Target, a DUF1367 family protein from Hyphomicrobiales: MARKPEKPVYAFRRNGSTLVPDMDMDMRALEGVANGQLVRIEVKEFRNVGRHRAYWKMLHEMVAATECALTPERLHEVIKLETGIVDLIRLPNGMTVAIPGSISFDKMDEPEFVAFFEAAERWIAETYGWVSEREVRAA

Starting nanobody: QVQLQESGGGLVQPGGSLRLSCAASGSTVSSSNVGWYRQAPGKQREPVAISYLSGSTYYAEPVKGRFTISRDNAQNKVYLQMNSLKPEDTAVYYCWLNDLRDGIKSWGQGTQVTVSS

The predicted pose of the binder on its target:
């Protein structure tokens, strides 16, 4: 049974008594949600929306530009394992295993995310020989 | 209870070197992501160097090539070797540890580094 990968967090703005997607890309939060479907929502202030979007944009660019078979979400899980964003779980038999952790706002503050994002960029460059558009412009 | 104790800070002239040390107790470096953050007056805390348990490292761009993070798992310590120090490196430096067995994140009290002629 495959564990579902961590997905990007999408931004919504309050409009009176409703929440509306901040940008068209945030409408992806509603994919797979039927009209009239009840949903559970937890409202949290965004960390740094621009940096969060830049990270996921980088993953989309890499998947699109390379012949990598992974989705951006699956690439994200691999990056977390390879950069050390993990939880260590001790099994009843005494073994310890690493599982992917989370970059969610209640698990990681902005300074930690800055460090993770740069580690991800370096791991991508070292592993695939690929450099993001963001990273090229910063050089 | 986790305690992180920094040492090795001080006043140094530009171009000088310092080695920061962080002794951990109540947690283990060998099961943790560890690092150093810094905070200058009036600025937000920023990451300087992180050693991930995977072997990956992070260095902030202004310190690359000048600073080196390392571990001593046997002594349960983390180090930051700081070479070619500049006035802009002046800050309070904090040891940071995230024990991956329980997810708990801990900070040291901080050690002042001042680079001034």
């Amino acid at each position: 049974m495959a564990r579902k990968p961590e997905k990007p967090v999408y931004a919504f703005r309050r409009n009176g008594s409703t929440l509306v997607p901040d940008m068209d890309m945030d409408m992806r939060a509603l994919e797979g949600v039927a009209n009239g479907q009840l949903v559970r929502i937890e409202v949290k202030e965004f960390r740094n929306v621009g940096r969060h979007r830049a990270y996921w944009k980088m993953l989309h660019e890499m998947v699109a530009a390379t012949e990598c078979a992974l989705t951006p979400e699956r690439l994200h899980e691999v990056i977390k394992l390879e950069t050390g964003i993990v939880d260590l779980i001790r099994l009843p038999n005494g073994m310890t295993v690493a599982i992917p952790g989370s970059i969610s706002f209640d698990k990681m503050d902005e300074p930690e995310f800055v460090a993770f994002f740069e580690a991800a960029e370096r791991w991508i460059a070292e592993t695939y020989g690929w450099v993001s558009e963001r990273e090229v412009r910063a050089a | 209870q986790v305690q992180l104790q920094e040492s090795g800070g001080g006043l140094v002239q530009p171009g000088g070197s310092l080695r920061l040390s962080c002794a951990a107790s109540g947690s283990t470096v060998s099961s943790s992501n560890v690092g150093w953050y810094r905070q200058a007056p009036g600025k937000q805390r920023e990451p300087v160097a992180i050693s991930y348990l995977s072997g990956s490292t992070y260095y902030a761009e202004p310190v690359k090539g000048r600073f080196t993070i390392s571990r001593d798992n046997a002594q349960n310590k983390v180090y930051l070797q700081m070479n070619s120090l500049k006035p802009e490196d002046t800050a309070v430096y904090y040891c940071w540890l995230n024990d991956l067995r329980d997810g708990i994140k801990s900070w040291g009290q901080g050690t002042q580094v001042t680079v001034s002629s």

The target's site combines helical residues L81 to T83, a loop and strand running from G84 to L88, loop residues K107 and M108, and a helical face from P111 to R122. Both chains are numbered sequentially, without an antibody numbering scheme. All structures and binding effects described here are computed, not measured in a laboratory.

## Positions 58 and 96

The first mutant changes the binder's Y to R at position 58 and W to R at position 96. Y58, in CDR2, rests against target A115 and E118, and W96, in CDR3, against E112. Binding is predicted to be strongly disfavoured, and no reliable complex emerges. Nearby glutamates might suit arginine, but charge apparently cannot replace both rings.

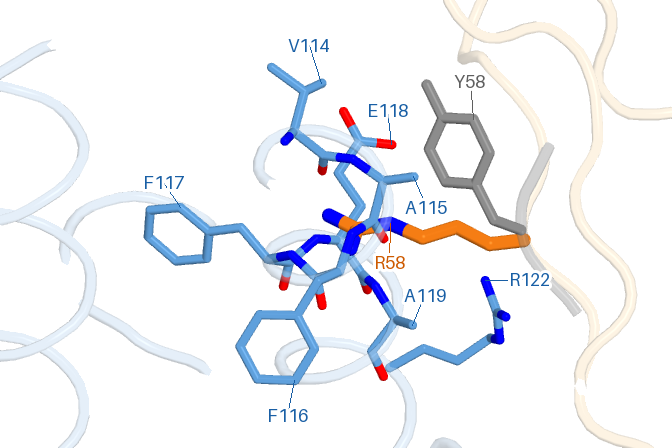
Y to R at position 58 (old side chain gray, new orange), overlaid on the parent's pose near target A115 and E118 (blue). Here and below, any dashes link polar atoms that lie close in one sampled model; the discussion ignores those that don't recur across predictions.

## Positions 52 and 101

Next come Y to N at position 52, which touches target T83 and G84, and R to E at position 101, which touches L88. Together they greatly weaken the predicted interaction, leaving the binder's placement uncertain. Either the lost ring or the reversed charge could be responsible.

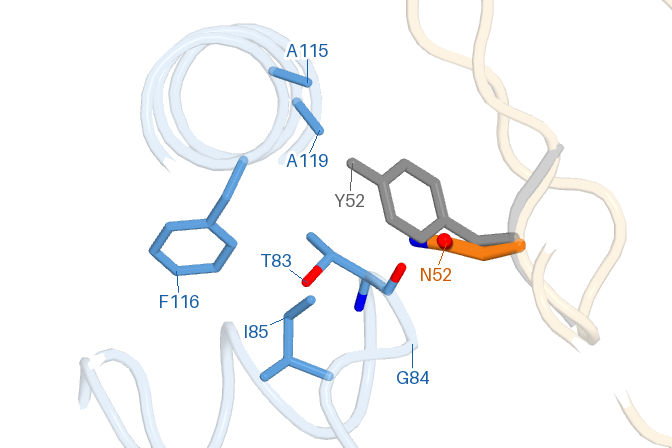
Y to N at position 52, overlaid on the parent's pose near target T83 and G84.

## Position 58

Y to D at position 58 replaces the ring lying against target A115 and E118. Once it is introduced, modelled binding falls sharply, with no dependable pose. Aspartate probably offers too little surface and brings a negative charge near E118.

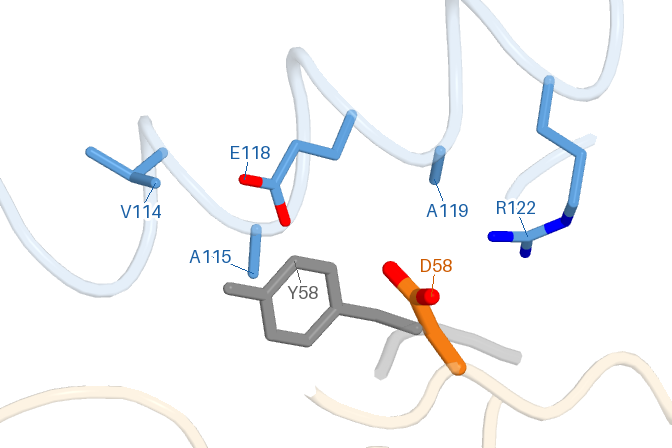
Y to D at position 58, near target A115 and E118.

## Positions 54 and 58

S to T at position 54 alters a hydrogen-bond partner of the target's E82 and T83 backbone, while Y to H at position 58 changes the ring against A115 and E118. Binding is expected to stay about the same, so the parent sequence stands.

T54 only grazes target L81 to G84. H58 keeps tyrosine's contacts, adds A119 and hydrogen-bonds to E118, and binder P47 reaches V114. These gains may offset the lost serine bonds.

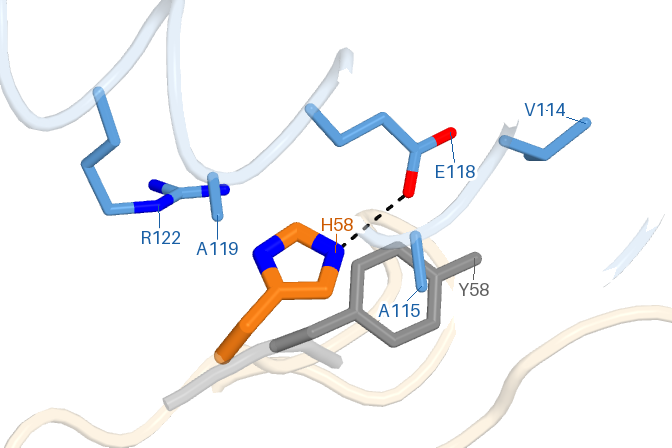
Y to H at position 58, near target A115, E118 and A119.

## Positions 58 and 100

Y to H at position 58 now accompanies L to V at position 100. Besides Y58's helix contacts, this involves L100, which covers target V86 and L88 and forms a backbone-to-backbone hydrogen bond with L88. The interaction is predicted to be heavily disfavoured, with no settled arrangement. Since histidine is tolerated in the preceding mutant, suspicion falls on the shorter valine.

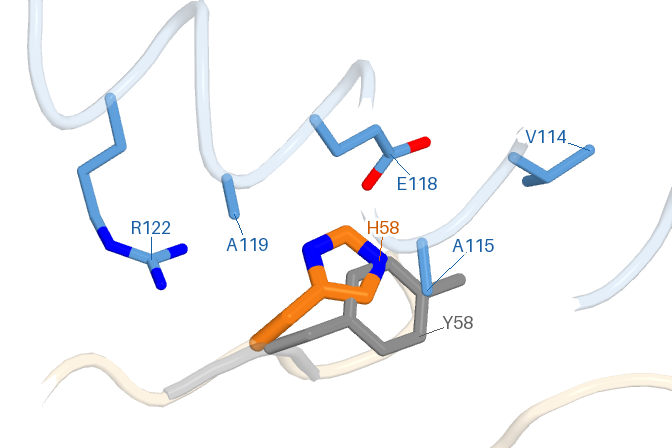
Y to H at position 58, overlaid on the parent's pose near target A115 and E118.

## Position 52

Y to D at position 52 exchanges the ring beside target T83 and G84 for a carboxylate. This weakens computed binding severely, and the model cannot place the binder reliably. Lost ring surface and the cost of burying a charge are plausible causes.

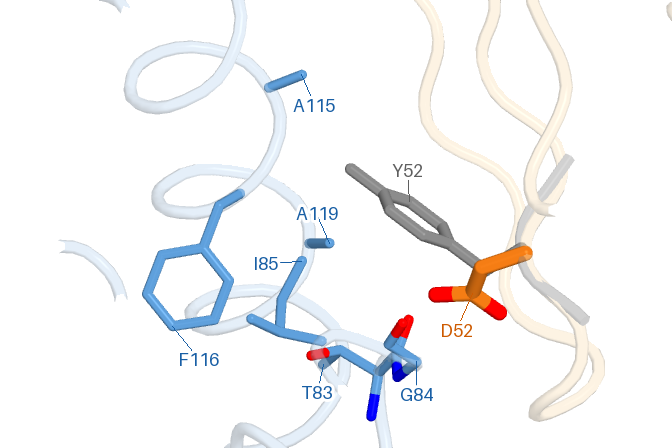
Y to D at position 52, overlaid on the parent's pose near target T83 and G84.

## Position 53

L to F at position 53 enlarges a CDR2 residue that only brushes target L88. With this mutation, the modelled interaction strengthens. F53 sits firmly against L88, probably because its broad ring fills space that leucine leaves open.

This mutant becomes the parent sequence. In its model, binder Y52 contacts target T83, I85 and A119 and hydrogen-bonds to the F116 backbone.

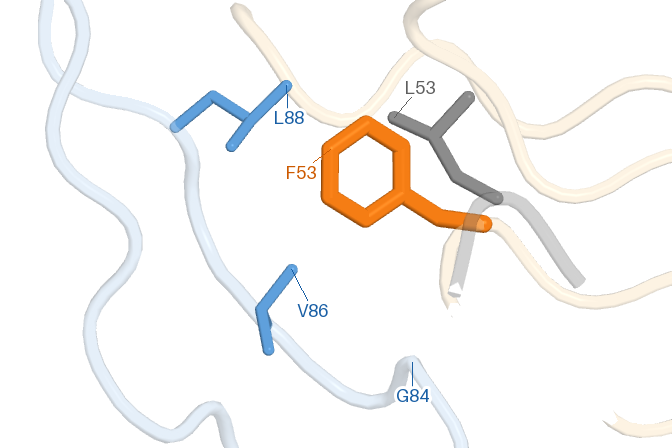
L to F at position 53, near target V86 and L88.

## Positions 54 and 56

S to I at position 54 and S to D at position 56 replace two serines that hydrogen-bond to the target's E82 backbone, with S54 also bonding to T83. Binding is expected to be much weaker, and no convincing complex forms. Neither replacement has a side-chain donor for backbone carbonyls, and aspartate may repel E82, though their effects cannot be separated.

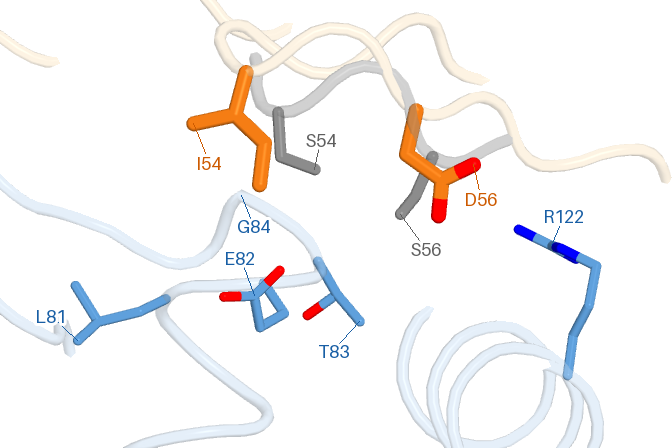
S to I at position 54 and S to D at position 56, near target E82 and T83.

## Position 52

L is the next substitute: Y to L at position 52, where the ring meets target T83, I85 and A119 and the hydrogen bond reaches F116. The interaction is predicted to be strongly disfavoured.

L52 touches A115 instead, and binder N33, S54 and S56 lose hydrogen bonds to the target's G84 or E82 backbone. New contacts from binder F53 to V86, Y58 to V114 and N98 to E112 do not compensate. Hydrophobicity alone seems insufficient here.

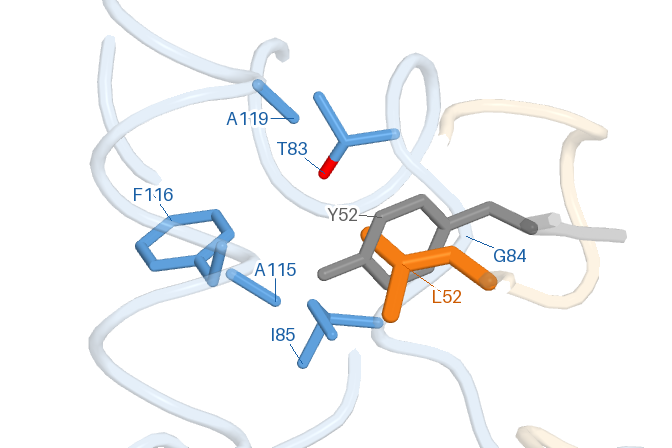
Y to L at position 52, near target T83, I85, A115 and F116.

## Position 52

Y to A at position 52 trims the side chain between target T83, I85, F116 and A119 to a methyl group. It greatly reduces predicted binding and leaves the pose unresolved. Alanine presumably leaves tyrosine's space empty.

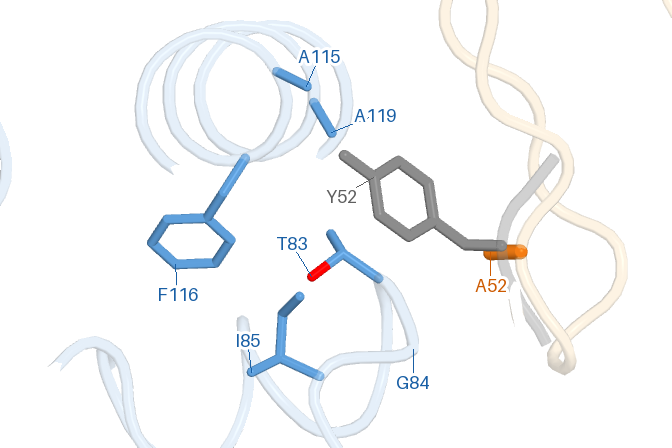
Y to A at position 52, near target T83, I85, F116 and A119.

## Positions 58 and 100

Y to V at position 58 shrinks the residue against target A115 and E118, while L to F at position 100 enlarges the one against V86 and L88. Once both are introduced, modelled binding drops steeply, without a trustworthy placement. Both remain hydrophobic, suggesting that shape matters at one or both positions.

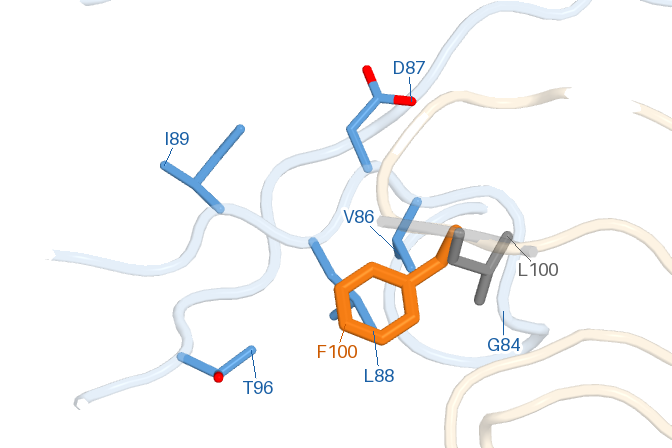
L to F at position 100, overlaid on the parent's pose near target V86 and L88.

## Position 52

Y to R at position 52 puts a flexible cation in place of the ring that contacts target T83, I85, F116 and A119. The expected result is far weaker binding.

R52 touches T83 and hydrogen-bonds to its backbone but misses the other three. Binder Y58 gains a hydrogen bond to E118, while S56 loses its bond to E82. Length apparently cannot substitute for tyrosine's shape.

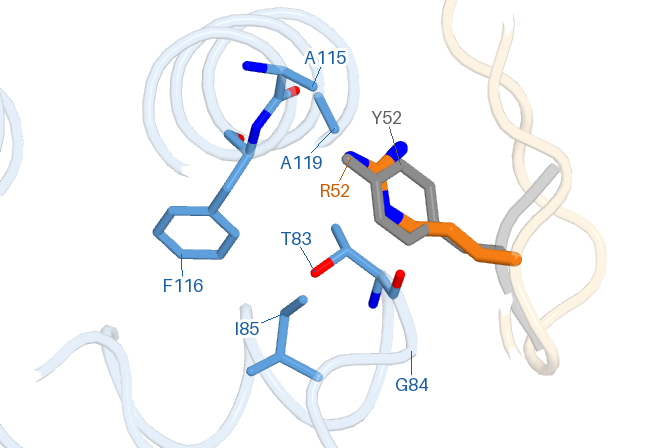
Y to R at position 52, near target T83, I85, F116 and A119.

## Position 105

K to I at position 105 changes a CDR3 lysine that lies against target E112, forms a salt bridge with it and hydrogen-bonds to the K107 backbone. Binding is predicted to be strongly disfavoured, with no clear docking. Isoleucine can supply neither polar interaction, which likely explains the loss.

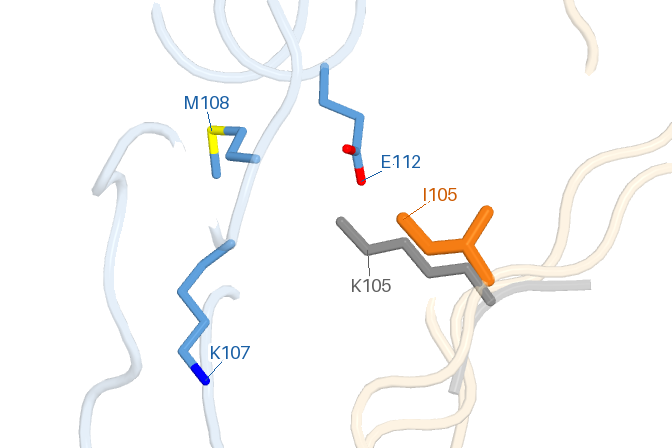
K to I at position 105, near target K107 and E112.

## Positions 53 and 96

F to V at position 53 and W to R at position 96 replace the rings against target L88 and E112, respectively. The pair weakens computed binding drastically and yields no credible pose. Both mutants containing R96 fare poorly, but neither isolates it.

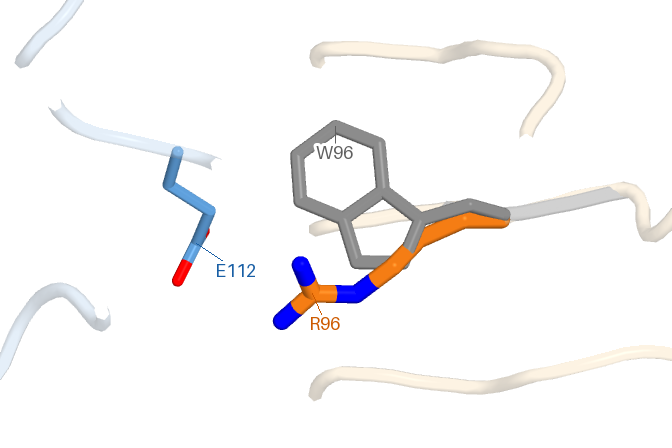
W to R at position 96, overlaid on the parent's pose near target E112.

## Position 100

L to I at position 100 swaps the residue against target V86 and L88 for its isomer. With this change, the modelled interaction weakens greatly and the binder's position becomes uncertain. Branching next to the backbone, as in valine, may spoil the fit or the hydrogen bond to L88.

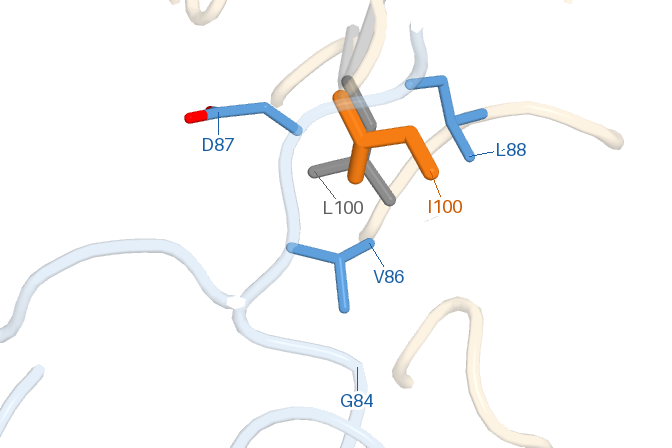
L to I at position 100, overlaid on the parent's pose near target V86 and L88.

## Positions 31 and 57

S to A at position 31 alters a CDR1 residue that skims target L88, and T to W at position 57 alters one whose backbone hydrogen-bonds to R122. Binding is expected to strengthen, and both mutations are kept.

A31 still only skims L88. W57 retains the backbone bond and lies against R122, while binder S56 trades its E82 hydrogen bond for contact with T83. Tryptophan meeting arginine is a plausible source of the gain, although neither mutation is tested alone.

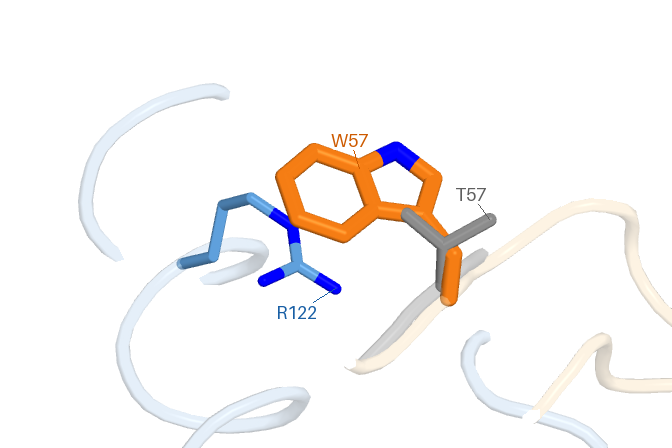
T to W at position 57, beside target R122.

## The resulting design

The best design carries S to A at position 31, L to F at position 53 and T to W at position 57. Its predicted binding is far better than the starting nanobody's, with moderate confidence in the interface.

Final sequence: QVQLQESGGGLVQPGGSLRLSCAASGSTVSASNVGWYRQAPGKQREPVAISYFSGSWYYAEPVKGRFTISRDNAQNKVYLQMNSLKPEDTAVYYCWLNDLRDGIKSWGQGTQVTVSS

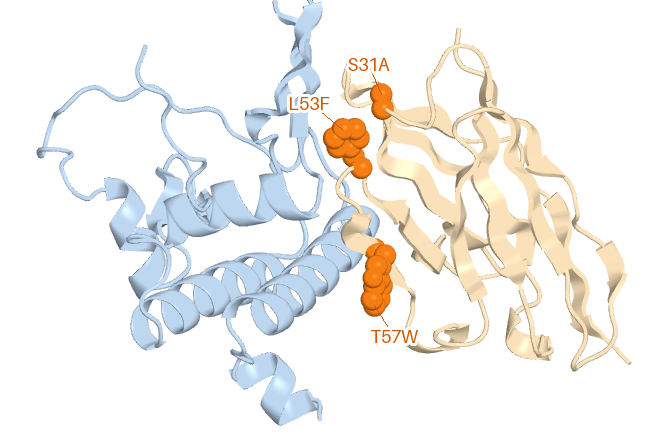
The final complex, with the target pale blue, the binder pale orange and mutated side chains as orange spheres.

The predictions favour a binder centred on CDR2. Position 52 needs tyrosine, among the residues tried, for both its packing and its bond to target F116. Position 58 appears to prefer a ring against A115 and E118, and position 53 benefits from phenylalanine against L88. The best model also has tryptophan at 57 against R122 and serine at 54 bonding to the E82 and T83 backbone.

In CDR3, the predictions favour leucine at 100 against target V86 and L88, and lysine at 105 paired with E112. Keeping tryptophan at 96 is prudent, though the evidence is indirect. They argue against aspartate at 52 or 58, losing the charge at 105, and assuming that similar hydrophobic side chains are interchangeable at 100.